A minibinder against a YbjN domain-containing protein

A lysine in a loop of the target, a YbjN domain-containing protein from Actinomycetes, lent its positive charge to a site that spanned both strands and helices. The binder facing it was a helical protein of 63 residues. Every structure and outcome described here was computed, and none was measured.

Target sequence: MSAADLNSLFERHCTDVGIAFERVDDSTFIATLKGEQKLAITVAFKMGTYALAVNIFVMRKPDENVELVHRYLLETNLKIFGLSYAVNHLGDIYLTGRLPLTLNEDDLDRLFGAVLRYADESFNKLVELGFESAIRREWAWRESRGESLENLQAFAHMIEE

Starting binder sequence: MTLEELFEEFAKILEEAGKEGGYKHIYGKQLVEEFKELYEEFKDRLSEDIQKKFDEIFEEYDK

Modelled complex:
Amino acid sequence: MSAADLNSLFERHCTDVGIAFERVDDSTFIATLKGEQKLAITVAFKMGTYALAVNIFVMRKPDENVELVHRYLLETNLKIFGLSYAVNHLGDIYLTGRLPLTLNEDDLDRLFGAVLRYADESFNKLVELGFESAIRREWAWRESRGESLENLQAFAHMIEE
Amino acid sequence: MTLEELFEEFAKILEEAGKEGGYKHIYGKQLVEEFKELYEEFKDRLSEDIQKKFDEIFEEYDK
């Protein structure tokens, strides 16, 4: 499959499902999804000689509970088709994988479904695990000033005793 | 969209996330880390105006 064929595949599929898409150079493509929990999800595709490499940033290096986060990621990897959670040299958490260059629209659809499930639907749980102290401090600070807590409601269970 | 337009959209997302404190410290910092890696890869292809805009956004998130 040529880069032009791949571009056509992305344009066709992403337009149909309403995913923002850009070919940023000869071999690099970026799709952007809006999540329910994760405000923006960037899926980077890099066309190599034998495979299309896929990388999705999930969460920055956890402030705390690093071992619990990593255990959750490793256990969840057993369930994910086509992608795996990974930790880079900075400690940031990605979903990563390699697709054959013979991929079709169904393969892309399955990929984006996995991205939504494991980057978006899991996002607040991962943030809760890795940034518990930051969430508790922000909640307390807003309460002390009478500021809105509406965009923190996903974490309300952490505060109630 | 072009590479420039993509990064302008990212800047809008980061600015919107920064308007409410909780987004800035919880969700905004996640997006900053995500977009910093993309920015470092592509910044030499972006106009000076866009580079200045992102440097200011990242500086604001570091406060």

At the outset, the binder's second helix made most of the contacts, including a salt bridge from its E34 to that lysine, target K38. Each mutant was made from and compared with the reference, the best design up to that point, and only improvements were carried forward.

With G22F, the predicted affinity of the binder for the target fell. Binder G22 lay in a loop, hydrogen-bonding through its backbone to target E138. The mutant could not be placed reliably, but phenylalanine may have crowded the loop or disfavored a backbone shape open to glycine.

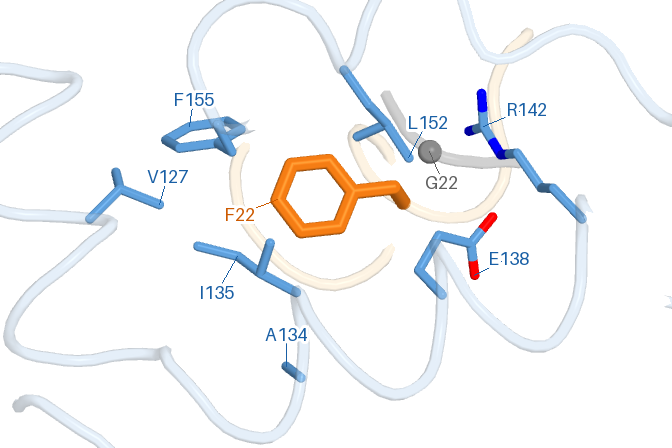
G22F near target E138 and R142, with the old side chain gray, the new one orange and target residues blue. In every panel, a dashed line is a polar contact in that particular model; a bond that most other predictions lack is treated as absent in the text.

E37K, set against the reference, was equivalent in predicted binding. In the second helix, binder E37 had hydrogen-bonded to target Y94 while lying near the like charge of D92. Lysine formed a salt bridge with D92 and rested against target F57 and Y94. Losses elsewhere, including the bridge from binder E41 to target K46, may have offset the better charge pairing.

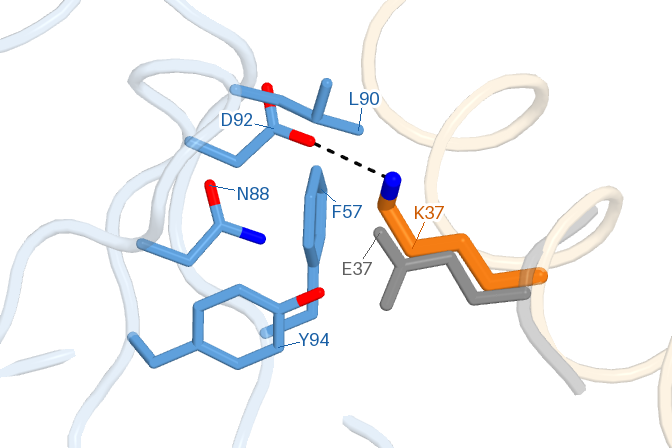
E37K with target F57, D92 and Y94.

The computed effect of T2R on binding was detrimental. Binder T2, in the first helix, had only grazed target E22. No dependable binding mode emerged for the mutant, and that faint contact did not explain the loss.

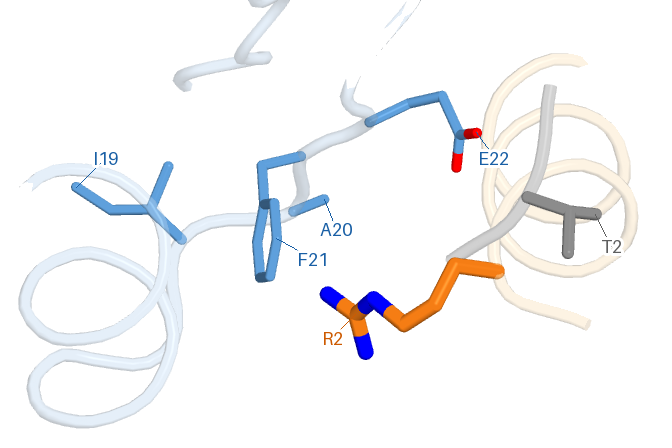
T2R with target F21 and E22.

The mutation Q30L left the binder's modelled hold neither tighter nor looser. Binder Q30, in the second helix, had lain against target M59, R60 and F123 and hydrogen-bonded to the R60 backbone. Leucine might have traded that bond for nonpolar contact, although its placement was uncertain.

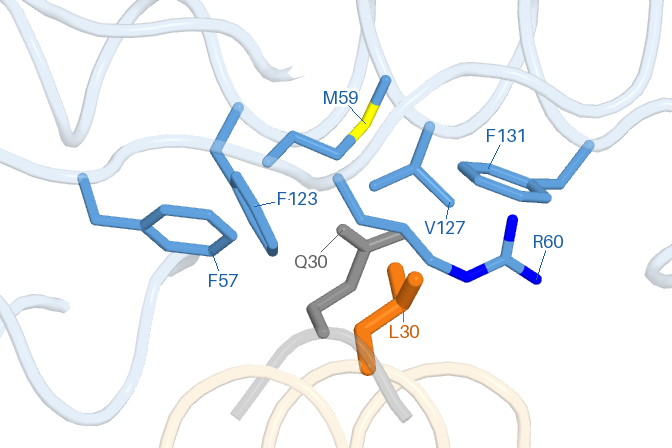
Q30L with target M59, R60 and F123.

With L3E, the expected affinity dropped. Binder L3, in the first helix, had covered V24 on a target strand. The new contacts could not be established, but a carboxylate was probably a poor partner for valine.

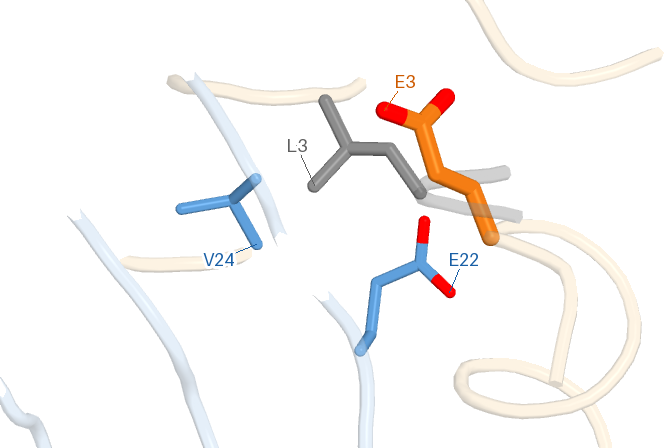
L3E with target E22 and V24.

L6Y+Y23A+R45K was predicted to bind more weakly than the reference. Binder L6, in the first helix, had brushed target I30 and T32. In the binder's loops, Y23 had leaned on target N151, while R45 bonded to target D25 and the V24 backbone. With no trustworthy model of the complex, and no mutation tested alone, the loss could not be assigned.

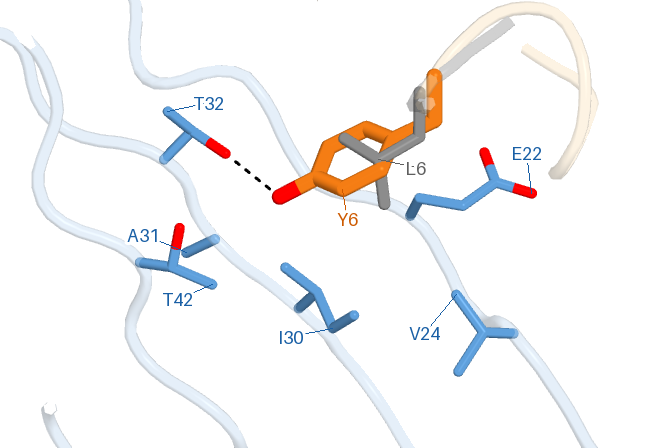
L6Y with target I30, T32 and T42.

The effect of M1R+E20S+E34M on predicted binding was unfavorable. Binder M1 had scarcely met the target, and E20, in the first helix, had hydrogen-bonded to target N151. Binder E34 had engaged target K38, T42 and F57. Methionine could not have reproduced its polar bonds, a plausible cost, but the geometry was unresolved and the other mutations may have contributed.

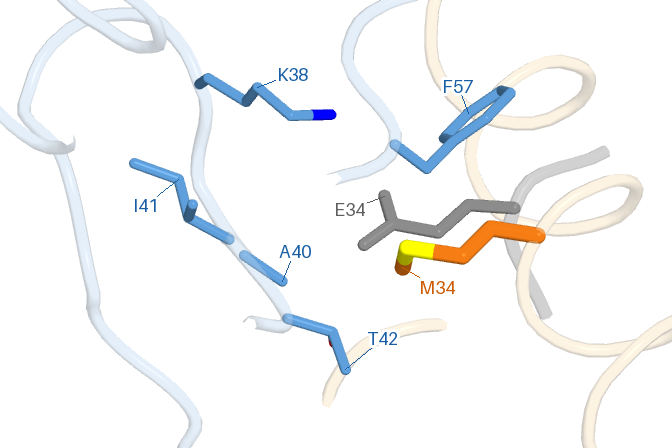
E34M with target K38, T42 and F57.

The change Q30Y loosened the computed hold on the target, and gave no reliable arrangement of the complex. Since leucine had been tolerated here, the bulk of the ring among target M59, R60 and F123 was a likelier cause than removal of the glutamine's hydrogen bond.

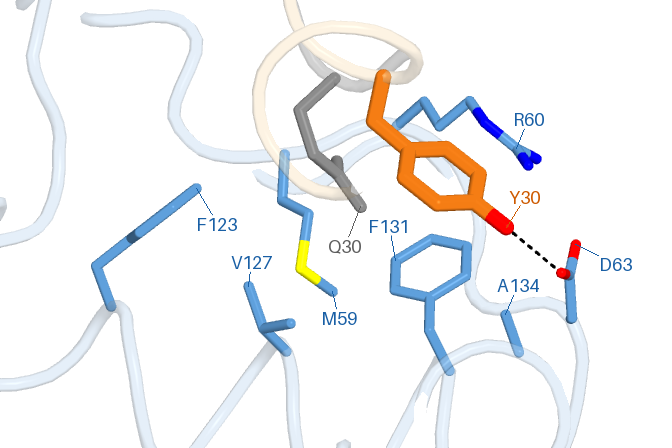
Q30Y with target M59, R60 and F123.

With Y27K, the predicted affinity rose. Binder Y27, in the second helix, had sat against target F123 and F155 and hydrogen-bonded to N124. Lysine kept these contacts and added a hydrogen bond to the backbone of target Q37. Its methylene chain apparently served the aromatic rings while its flexible tip reached a new acceptor. Although binder E20 lost its bond to target N151, and binder K29 its contact with target R60, this mutant became the reference.

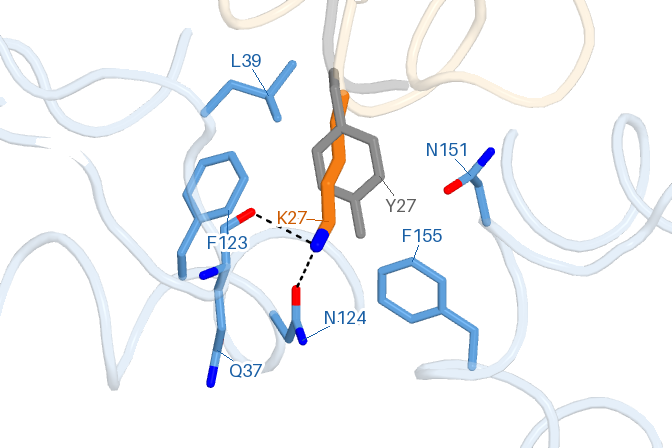
Y27K with target Q37, F123, N124 and F155.

H25A, compared with the new reference, was far weaker in predicted binding. Binder H25, a loop residue, had made no persistent contact with the target, and the mutant could not be positioned with confidence. The contacts thus offered no explanation, though the histidine may have helped to shape the loop.

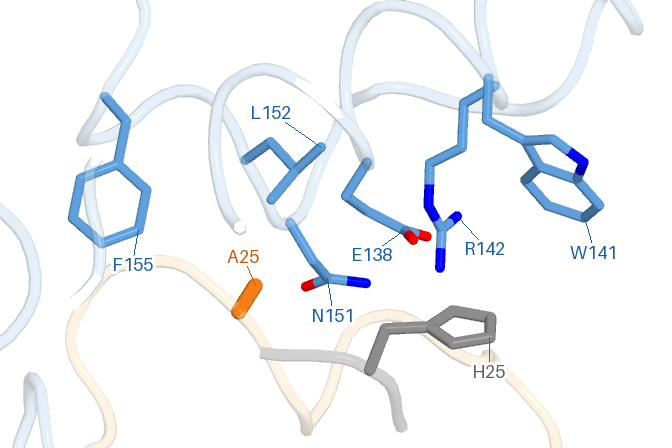
H25A laid onto the earlier design's pose, with target E138, N151 and L152.

The modelled effect of G21A on binding was detrimental. Binder G21 ended the first helix, lightly touching target R142 and N151. The mutant's placement was doubtful, but glycines at helix ends often adopt angles unfavorable to alanine, so even a methyl group may have strained the turn.

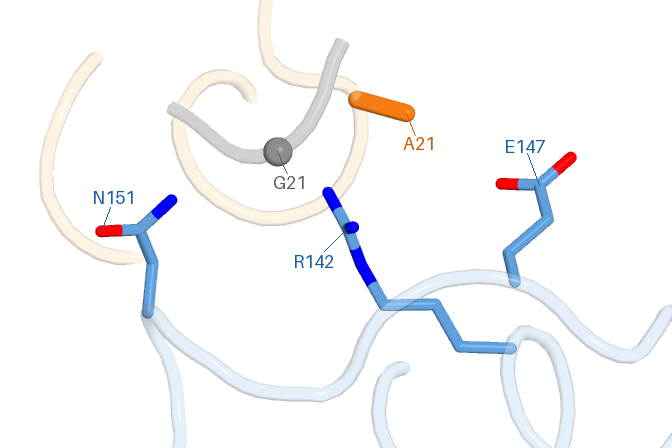
G21A laid onto the earlier design's pose, with target R142 and N151.

The combination F10Y+I13M+E34Q made the predicted hold far tighter. In the binder's first helix, F10 had rested on target T42. Tyrosine kept that contact and also met target T32, forming a hydrogen bond, as a hydroxyl-bearing ring can with threonine. In the same helix, I13M exchanged contact with target A40 for contact with target K34.

Binder Q34 replaced the salt bridge to target K38 with a hydrogen bond, retained target T42 and F57, and bonded to the target backbone at A40 instead of T42. Elsewhere, the backbone of binder I26 gained a bond to target E138, while binder E33 and E37 lost their respective links to target F57 and Y94. This comparison could not divide the credit, and all three mutations were carried forward.

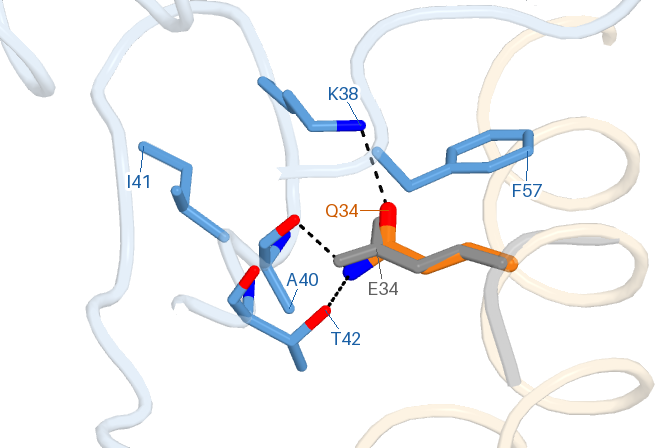
E34Q with target K38, A40, T42 and F57.

With K29Q, the computed affinity increased. Binder K29, in the second helix, no longer had a steady partner, and glutamine only skimmed target R60. So light a contact explained little, but removing a positive charge near the arginine may have eased repulsion. The mutation was kept.

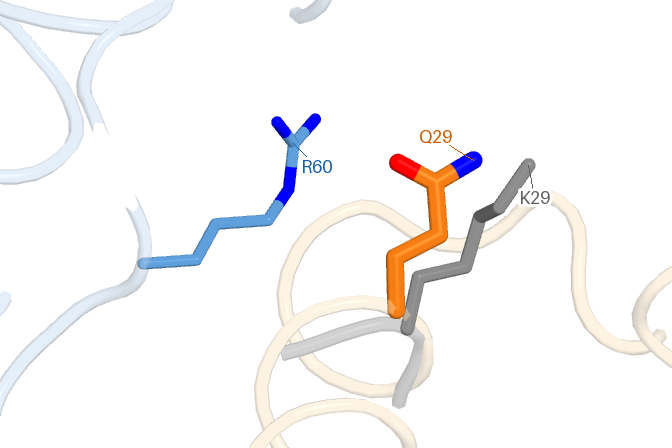
K29Q with target R60.

T2K was predicted to bind more strongly than the reference, and was also kept. The lysine grazed target E22, as threonine had, and now R23 too. Attraction to E22 was conceivable, but arginine here had been detrimental in the starting design, so charge alone was not an explanation. Side-chain shape or the intervening mutations may have mattered.

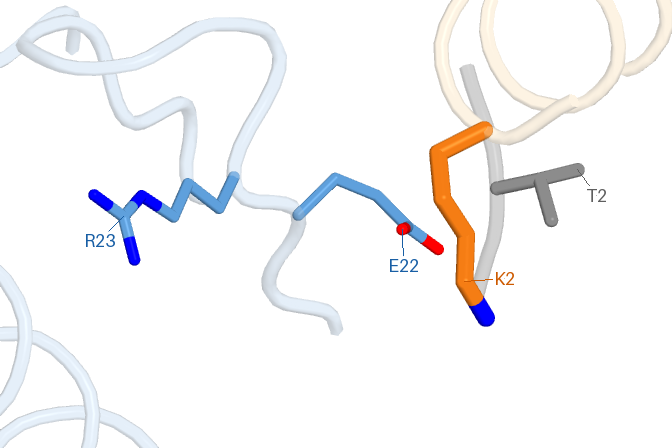
T2K with target E22 and R23.

The effect of the reversion Q34E on modelled binding was adverse. Glutamate restored the salt bridge to target K38 and moved its hydrogen bond from the backbone of target A40 back to that of T42. Binder F35 regained target A40, but binder H25 lost the packing it had by then acquired against target E138 and L152. This mutant isolated a benefit of glutamine, perhaps because an amide can donate as well as accept hydrogen bonds and costs less to remove from water than a carboxylate.

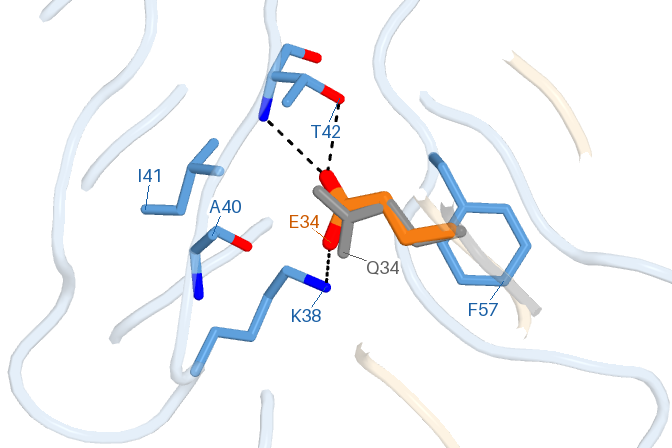
Q34E with target K38, A40, T42 and F57.

The changes I26V+E37S+R45K left the expected hold looser. In the second helix, binder I26 had lain against target F131 and I135, whereas the shorter valine met A134 and I135. Binder S37 gave up contact with target F57, escaped the like charge of D92 and hydrogen-bonded to Y94. Binder K45 preserved the salt bridge to target D25. Despite some new contacts elsewhere, binder G21 lost its backbone bond to target R142, and binder H25 its packing. Reduced nonpolar contact may have contributed, but no single mutation could be blamed.

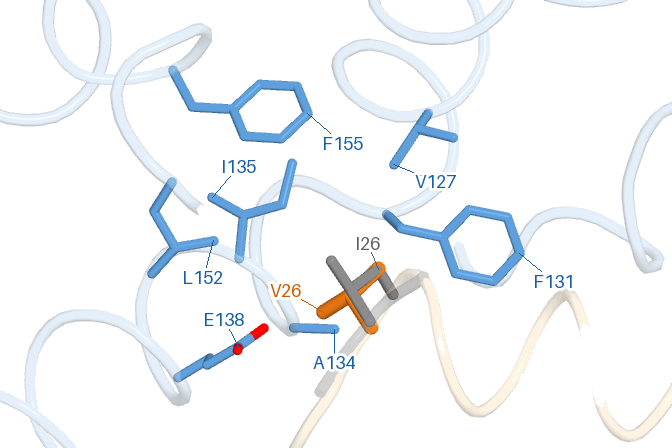
I26V with target F131, A134 and I135.

With I26S, the predicted affinity fell sharply. Serine kept the backbone hydrogen bond to target E138 and added one from its side chain, but gave up target F131 and I135. Binder H25 also lost its bond to target E138 and its contact with L152, and binder Q30 parted from target F131. The new polar bond was apparently poor compensation for leaving a hydrophobic patch uncovered.

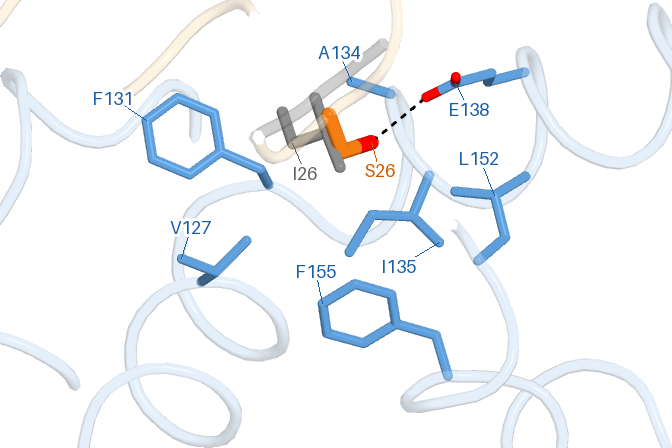
I26S with target F131, I135 and E138.

The best design overall carried T2K+F10Y+I13M+Y27K+K29Q+E34Q and was predicted to bind far better than the starting binder.

Final binder sequence: MKLEELFEEYAKMLEEAGKEGGYKHIKGQQLVEQFKELYEEFKDRLSEDIQKKFDEIFEEYDK

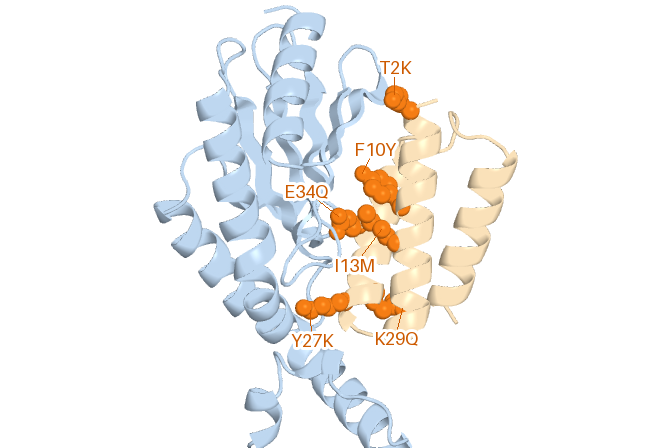
The final complex, with the target pale blue, the binder pale orange and side chains that differ from the start as orange spheres.

Taken together, the predictions favored an interface built around the binder's second helix. Position 26 called for a sizeable hydrophobic side chain against target F131 and I135. At position 27, lysine spanned target F123 and F155 while bonding to N124 and the Q37 backbone. At position 34, a neutral amide suited target K38, A40 and T42 better than an acid did. Along the target's strands, binder L3, L6, L38 and F42 supplied nonpolar cover, binder Y10 bonded to target T32, and binder R45 paired with target D25, although of these only L3 was tested alone. At the margins, lysine at binder position 2 and glutamine at 29 were preferred, for less clear reasons.

The predictions also favored preserving G21, G22 and H25 around the binder's turn, and avoiding an acid at position 3, a small polar residue at 26 or a bulky ring at 30. A new salt bridge was no assurance of stronger predicted binding: neither the one to target D92 nor the one restored to target K38 improved the design.